# Side-chain substitutions in a nanobody against an AMP-binding enzyme domain

This site asks a binder to satisfy exposed backbone groups along a strand while covering methionine and aromatic side chains interspersed with charged ones. It belongs to an AMP-binding enzyme C-terminal domain-containing protein from Acidobacteriota. All structures and binding changes here are computed predictions, not laboratory measurements.

Target sequence, possibly one domain of the protein: MATGDKFFCDSEGYYHYCGRADDMLKVAGMWVSPMEVENALLGHPYIAEAAVVGATDERGLSYSVAHVVLRGNAQGSEKLAAEICEHVKARLVSYKVPREVRFCAELPKTVTGKIQRFKLRGA

Starting nanobody (VHH): QVQLVESGGGLVQPGGSLRLSCAASGSISSIDQMGWYRQAPGEQRESVASMNSDGNAGYADSVKGRFTISRDNAKNTVALQMNSLKPEDTAVYYCHALVVRGRYLLEYWGQGTQVTVSS

Numbering is sequential along each chain, not by an antibody scheme. Initially, the binder's CDR3 loop runs along target Tyr14 to Ala21, CDR1 meets target Met30 and Trp31, and CDR2 and the framework reach target Lys89 to Lys96. Each variant alters the running best, beginning with this nanobody.

## 1. Position 105

Changing CDR3 leucine 105 to tryptophan leaves predicted affinity about level. Leucine packs against target Cys18, Met24 and Trp31. Tryptophan gains target Tyr17 and Arg20 but gives up Trp31 and the backbone hydrogen bond to Cys18. Gains and losses may cancel, and leucine stays.

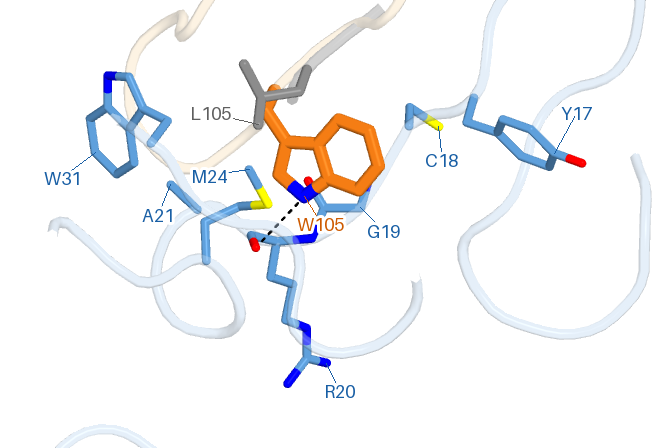
Leucine 105 (gray) to tryptophan (orange), with target residues including Cys18, Met24 and Trp31 in blue. Each close-up shows one of several predicted models, with close polar atoms joined by dashes; the text follows the consensus of the predictions, so the two can differ.

## 2. Positions 33, 103 and 105

Together, glutamine 33 to aspartate, arginine 103 to serine and leucine 105 to isoleucine come out ahead in the prediction, and all are kept. In CDR1, Asp33 preserves a hydrogen bond to the target's Trp31 backbone but loses that to Tyr95. In CDR3, Ser103 removes a positive charge beside target Arg20, and Ile105 adds packing against target Ala21. No substitution can be credited individually.

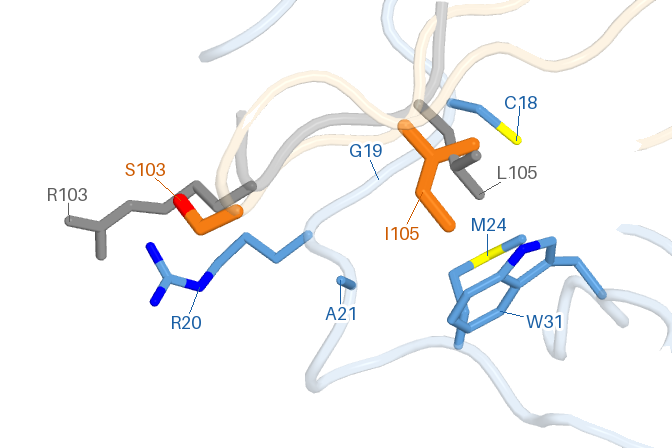
Leucine 105 to isoleucine and arginine 103 to serine, with target Arg20, Ala21 and Met24.

## 3. Position 103

Reverting serine 103 to arginine scores about the same, so serine remains. Both residues hydrogen-bond to target Ala21 through the backbone. Arginine again places like charge near target Arg20, suggesting that relief of this repulsion contributes little to the preceding gain.

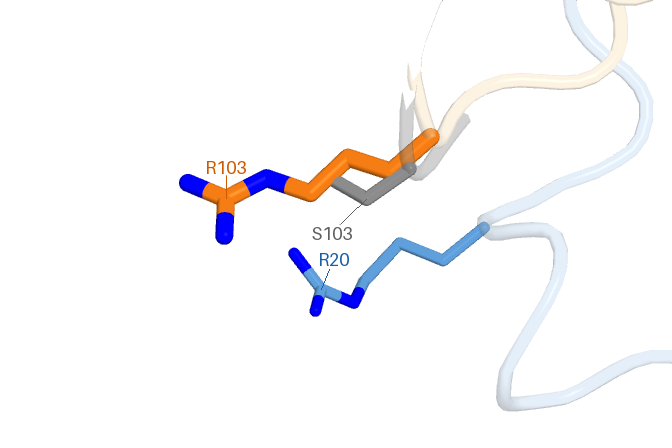
Serine 103 to arginine, beside target Arg20.

## 4. Positions 32, 56 and 59

A variant combining aspartate 32 to leucine, asparagine 56 to valine and tyrosine 59 to valine ranks worse and is dropped. CDR1 Leu32 and CDR2 Val56 turn glancing contacts into packing against target Trp31 and Met30, respectively. However, binder Val100 loses target Trp31, and CDR2 Val59 lacks the backbone hydrogen bond to target Ser94. The new hydrophobic contacts may simply displace existing ones.

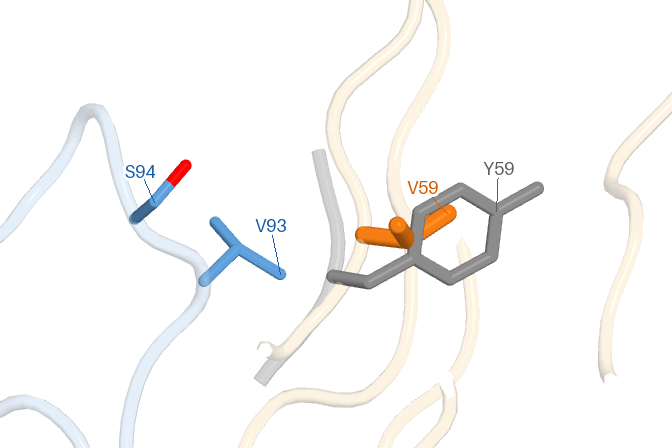
Tyrosine 59 to valine, near target Val93 and Ser94.

## 5. Position 59

Predicted affinity holds steady with tyrosine 59 to glutamate, which is not adopted. The backbone hydrogen bond to target Ser94 survives, implying that the aromatic ring adds little.

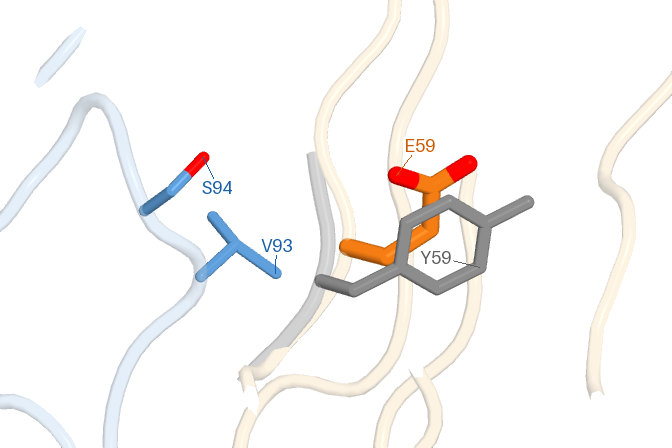
Tyrosine 59 to glutamate, near target Val93 and Ser94.

## 6. Positions 33, 104 and 106

With aspartate 33 to glycine, tyrosine 104 to tryptophan and leucine 106 to valine, predicted affinity falls, and the running best stands. In CDR3, Trp104 trades target Tyr17 for Cys18 and Gly19, while Val106 also reaches Cys18. Lacking a side chain, Gly33 loses its hold on target Met30 and the Trp31 backbone, a plausible but unisolated cause.

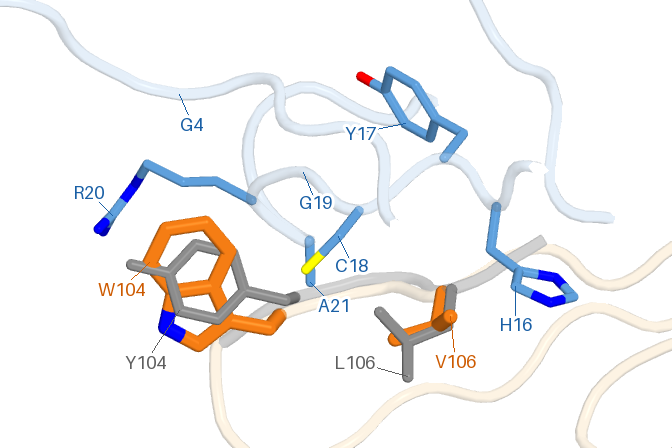
Tyrosine 104 to tryptophan and leucine 106 to valine, along target His16 to Ala21.

## 7. Positions 33 and 108

Pairing aspartate 33 to asparagine with tyrosine 108 to tryptophan scores far below the running best and is discarded. Beforehand, Asp33 bonds to the target's Trp31 backbone and CDR3 Tyr108 rests against target Tyr15. The variant cannot be placed reliably, so contacts cannot show whether lost charge or added bulk matters.

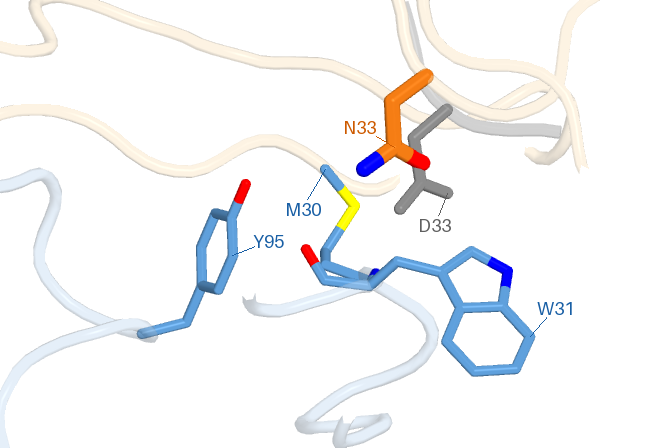
Aspartate 33 to asparagine, with target Met30, Trp31 and Tyr95.

## 8. Positions 50 and 103

Serine 50 to histidine plus serine 103 to aspartate is superior by the score and becomes the running best. In CDR2, His50 gives up serine's hydrogen bond to target Tyr95 but packs against both Tyr95 and Val93. Asp103 keeps the backbone bond to target Ala21, and its charge may suit nearby Arg20, although no salt bridge appears. Binder Asp32 also engages target Trp31. Either substitution could be responsible.

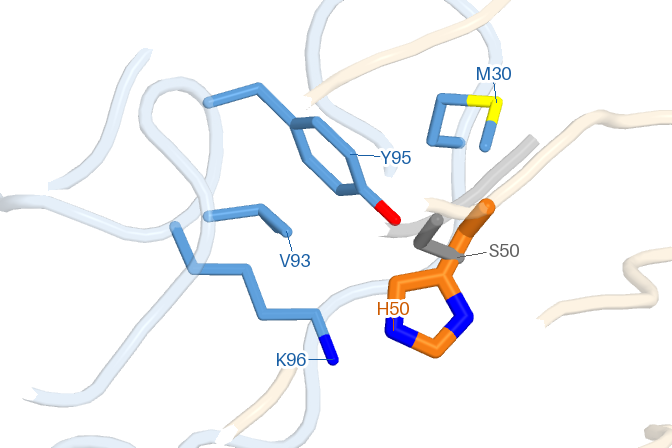
Serine 50 to histidine, with target Val93, Tyr95 and Lys96.

## 9. Position 58

Changing CDR2 glycine 58 to methionine makes predicted affinity fall steeply, so glycine stays. Methionine packs against target Tyr95, which glycine only grazes, but binder Tyr59 loses its backbone bond to target Ser94. The segment may need glycine's small size or conformational freedom.

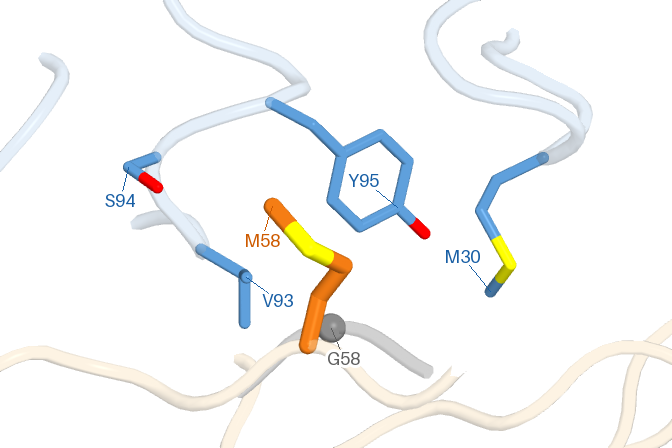
Glycine 58 to methionine, near target Ser94 and Tyr95.

## 10. Positions 33, 50 and 105

The combination of aspartate 33 to tryptophan, histidine 50 to phenylalanine and isoleucine 105 to glutamine ranks far worse and is set aside. No dependable binding arrangement emerges. Tryptophan may crowd the spot where aspartate bonds to target Trp31, and phenylalanine lacks histidine's polar groups. Glutamine may poorly suit the nonpolar target patch of Ala21, Met24 and Trp31.

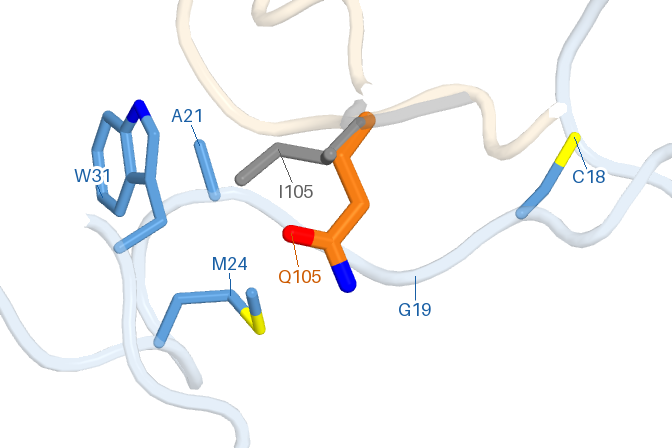
Isoleucine 105 to glutamine, overlaid on the earlier design's pose, with target Ala21, Met24 and Trp31.

## 11. Positions 50 and 104

Histidine 50 to tyrosine with tyrosine 104 to asparagine comes out far behind in the prediction, and neither is kept. Tyr50 retains target Tyr95 but loses Val93, while Asn104 touches target Tyr17 instead of Arg20. Binder Asp32 also stops packing against target Trp31. A larger ring at 50, a missing ring at 104, or both could explain the decline.

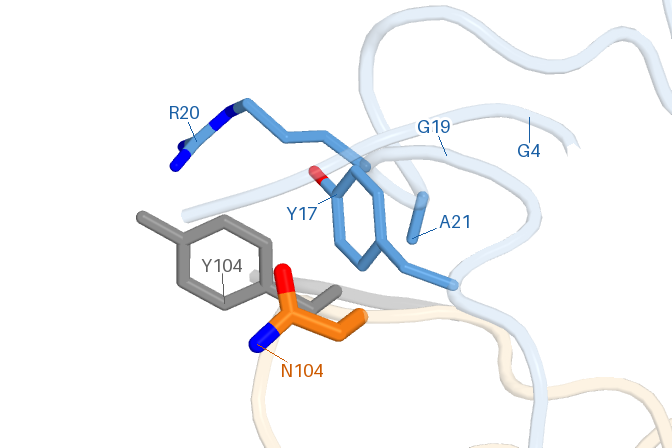
Tyrosine 104 to asparagine, with target Tyr17 and Arg20.

## 12. Position 108

With tyrosine 108 to serine, predicted affinity rises, giving a new running best. Ring packing against target His16 gives way to a hydrogen bond with that residue. Elsewhere, binder Gln3, Ser47 and Leu98 gain contacts with target Asp10, Leu92 and Met24, respectively, while binder Asp32 and Ile105 release target Trp31. The small polar side chain may let the nanobody settle differently.

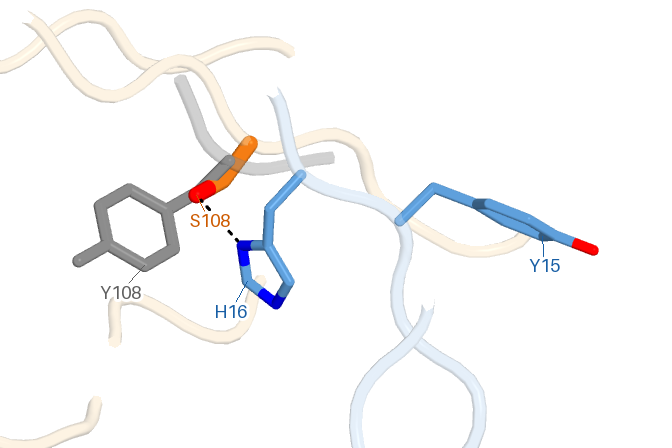
Tyrosine 108 to serine, beside target Tyr15 and His16.

## 13. Position 59

Tyrosine 59 to leucine ranks about level and is not carried forward. Leucine only brushes target Val93 and Ser94, and the backbone bond to Ser94 disappears. That bond seems dispensable here, so its loss alone is unlikely to explain variants 4 and 9.

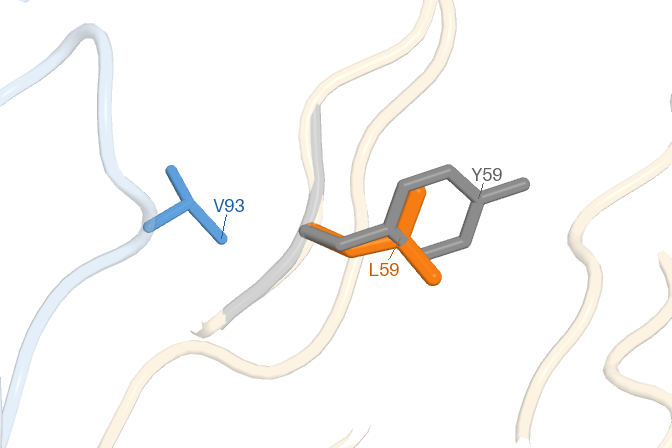
Tyrosine 59 to leucine, beside target Val93.

## 14. Position 104

The variant carrying tyrosine 104 to lysine is inferior by the score, and tyrosine remains. In the running best, tyrosine only skims target Cys18 to Ala21, whereas lysine packs against target Tyr17. Binder Asp32 regains target Trp31, but framework Gln3 loses target Asp10 and Tyr14, and framework Ser47 loses target Leu92. These shifts, or positive charge near target Arg20, may account for the cost.

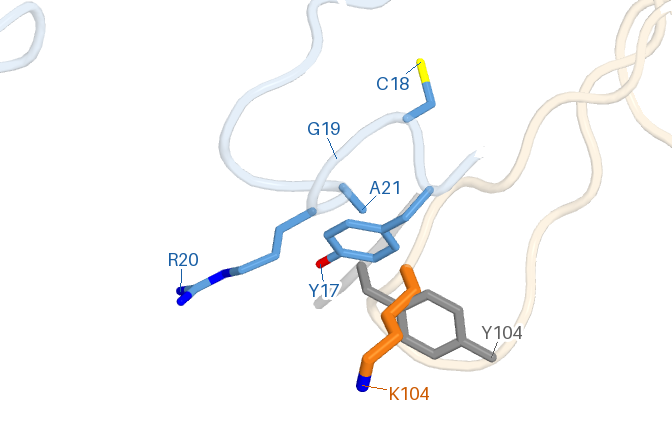
Tyrosine 104 to lysine, with target Tyr17 and Arg20.

## 15. Position 107

Changing CDR3 glutamate 107 to serine barely moves predicted affinity, so glutamate is retained. Both pack against target Tyr17 and bond to it backbone to backbone, which suggests that the charge is unimportant.

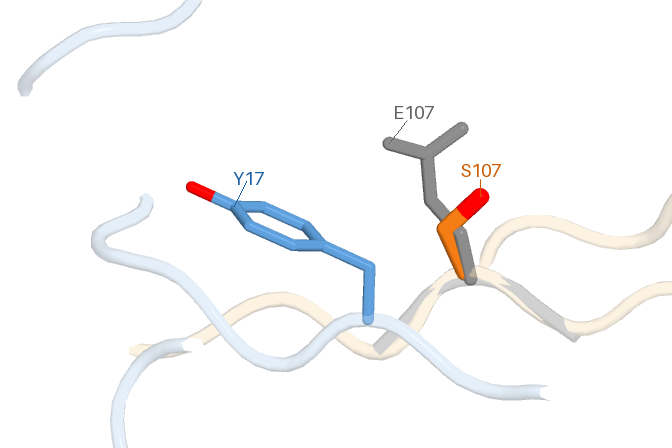
Glutamate 107 to serine, beside target Tyr17.

## 16. Positions 59, 98 and 104

Combined, tyrosine 59 to leucine, leucine 98 to isoleucine and tyrosine 104 to lysine score on a par with the running best, which stands. Leu59 again loses the bond to target Ser94, and CDR3 Ile98 keeps target Trp31 but not Met24. Lys104 now only grazes target Gly19 and Ala21. The contacts do not clearly explain why lysine's earlier penalty vanishes.

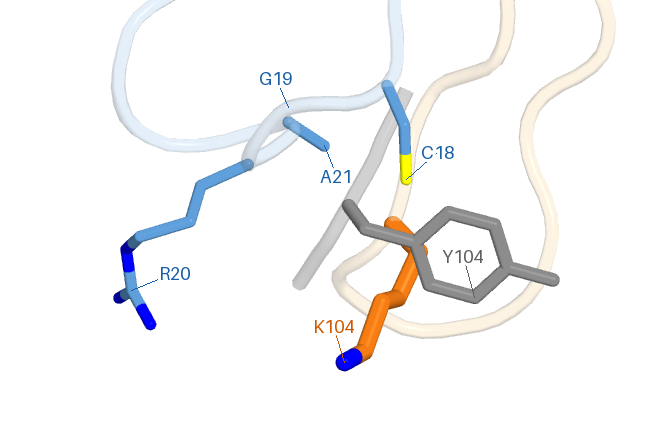
Tyrosine 104 to lysine, with target Gly19, Arg20 and Ala21.

## What the predictions favor

Variant 12 is the overall best, with predicted affinity far above the start. It carries Asp33, His50, Asp103, Ile105 and Ser108.

Final sequence: QVQLVESGGGLVQPGGSLRLSCAASGSISSIDDMGWYRQAPGEQRESVAHMNSDGNAGYADSVKGRFTISRDNAKNTVALQMNSLKPEDTAVYYCHALVVRGDYILESWGQGTQVTVSS

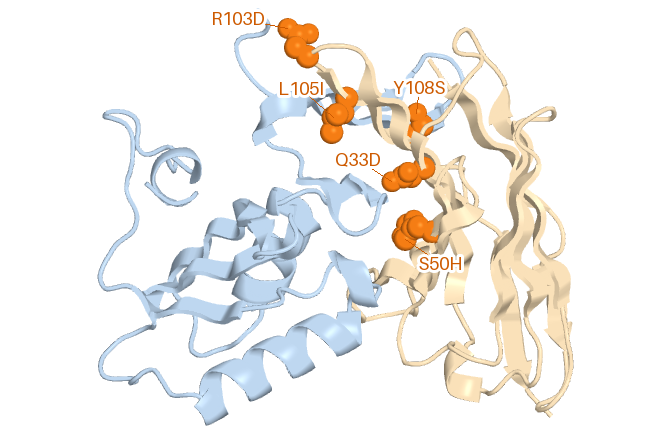
The final complex, with the target pale blue, the binder pale orange and side chains that differ from the start as orange spheres.

The predictions favor a binder that pairs with the target's backbone: binder Asp103, Ile105, Glu107 and Trp109 bond to target Ala21, Gly19, Tyr17 and Tyr15, respectively. The framework also contributes through Tyr37, which hydrogen-bonds to target Glu36 and Lys96, and Ser47, which holds target Arg91 to Val93.

The clearest side-chain preference is for small, polar serine at binder position 108, facing target His16. Combined substitutions more tentatively support aspartate at 33 for the target's Trp31 backbone, histidine at 50 against target Val93, and a hydrophobic residue at 105 over target Met24. Binder positions 59, 103 and 107 tolerate changes of charge.

The predictions argue against replacing binder Gly58 with a long side chain such as methionine and, depending on context, against lysine in place of Tyr104. Replacing Asp33 with glycine, asparagine or tryptophan, or enlarging the ring at 50 or 108, also looks risky, although these appear only in combinations.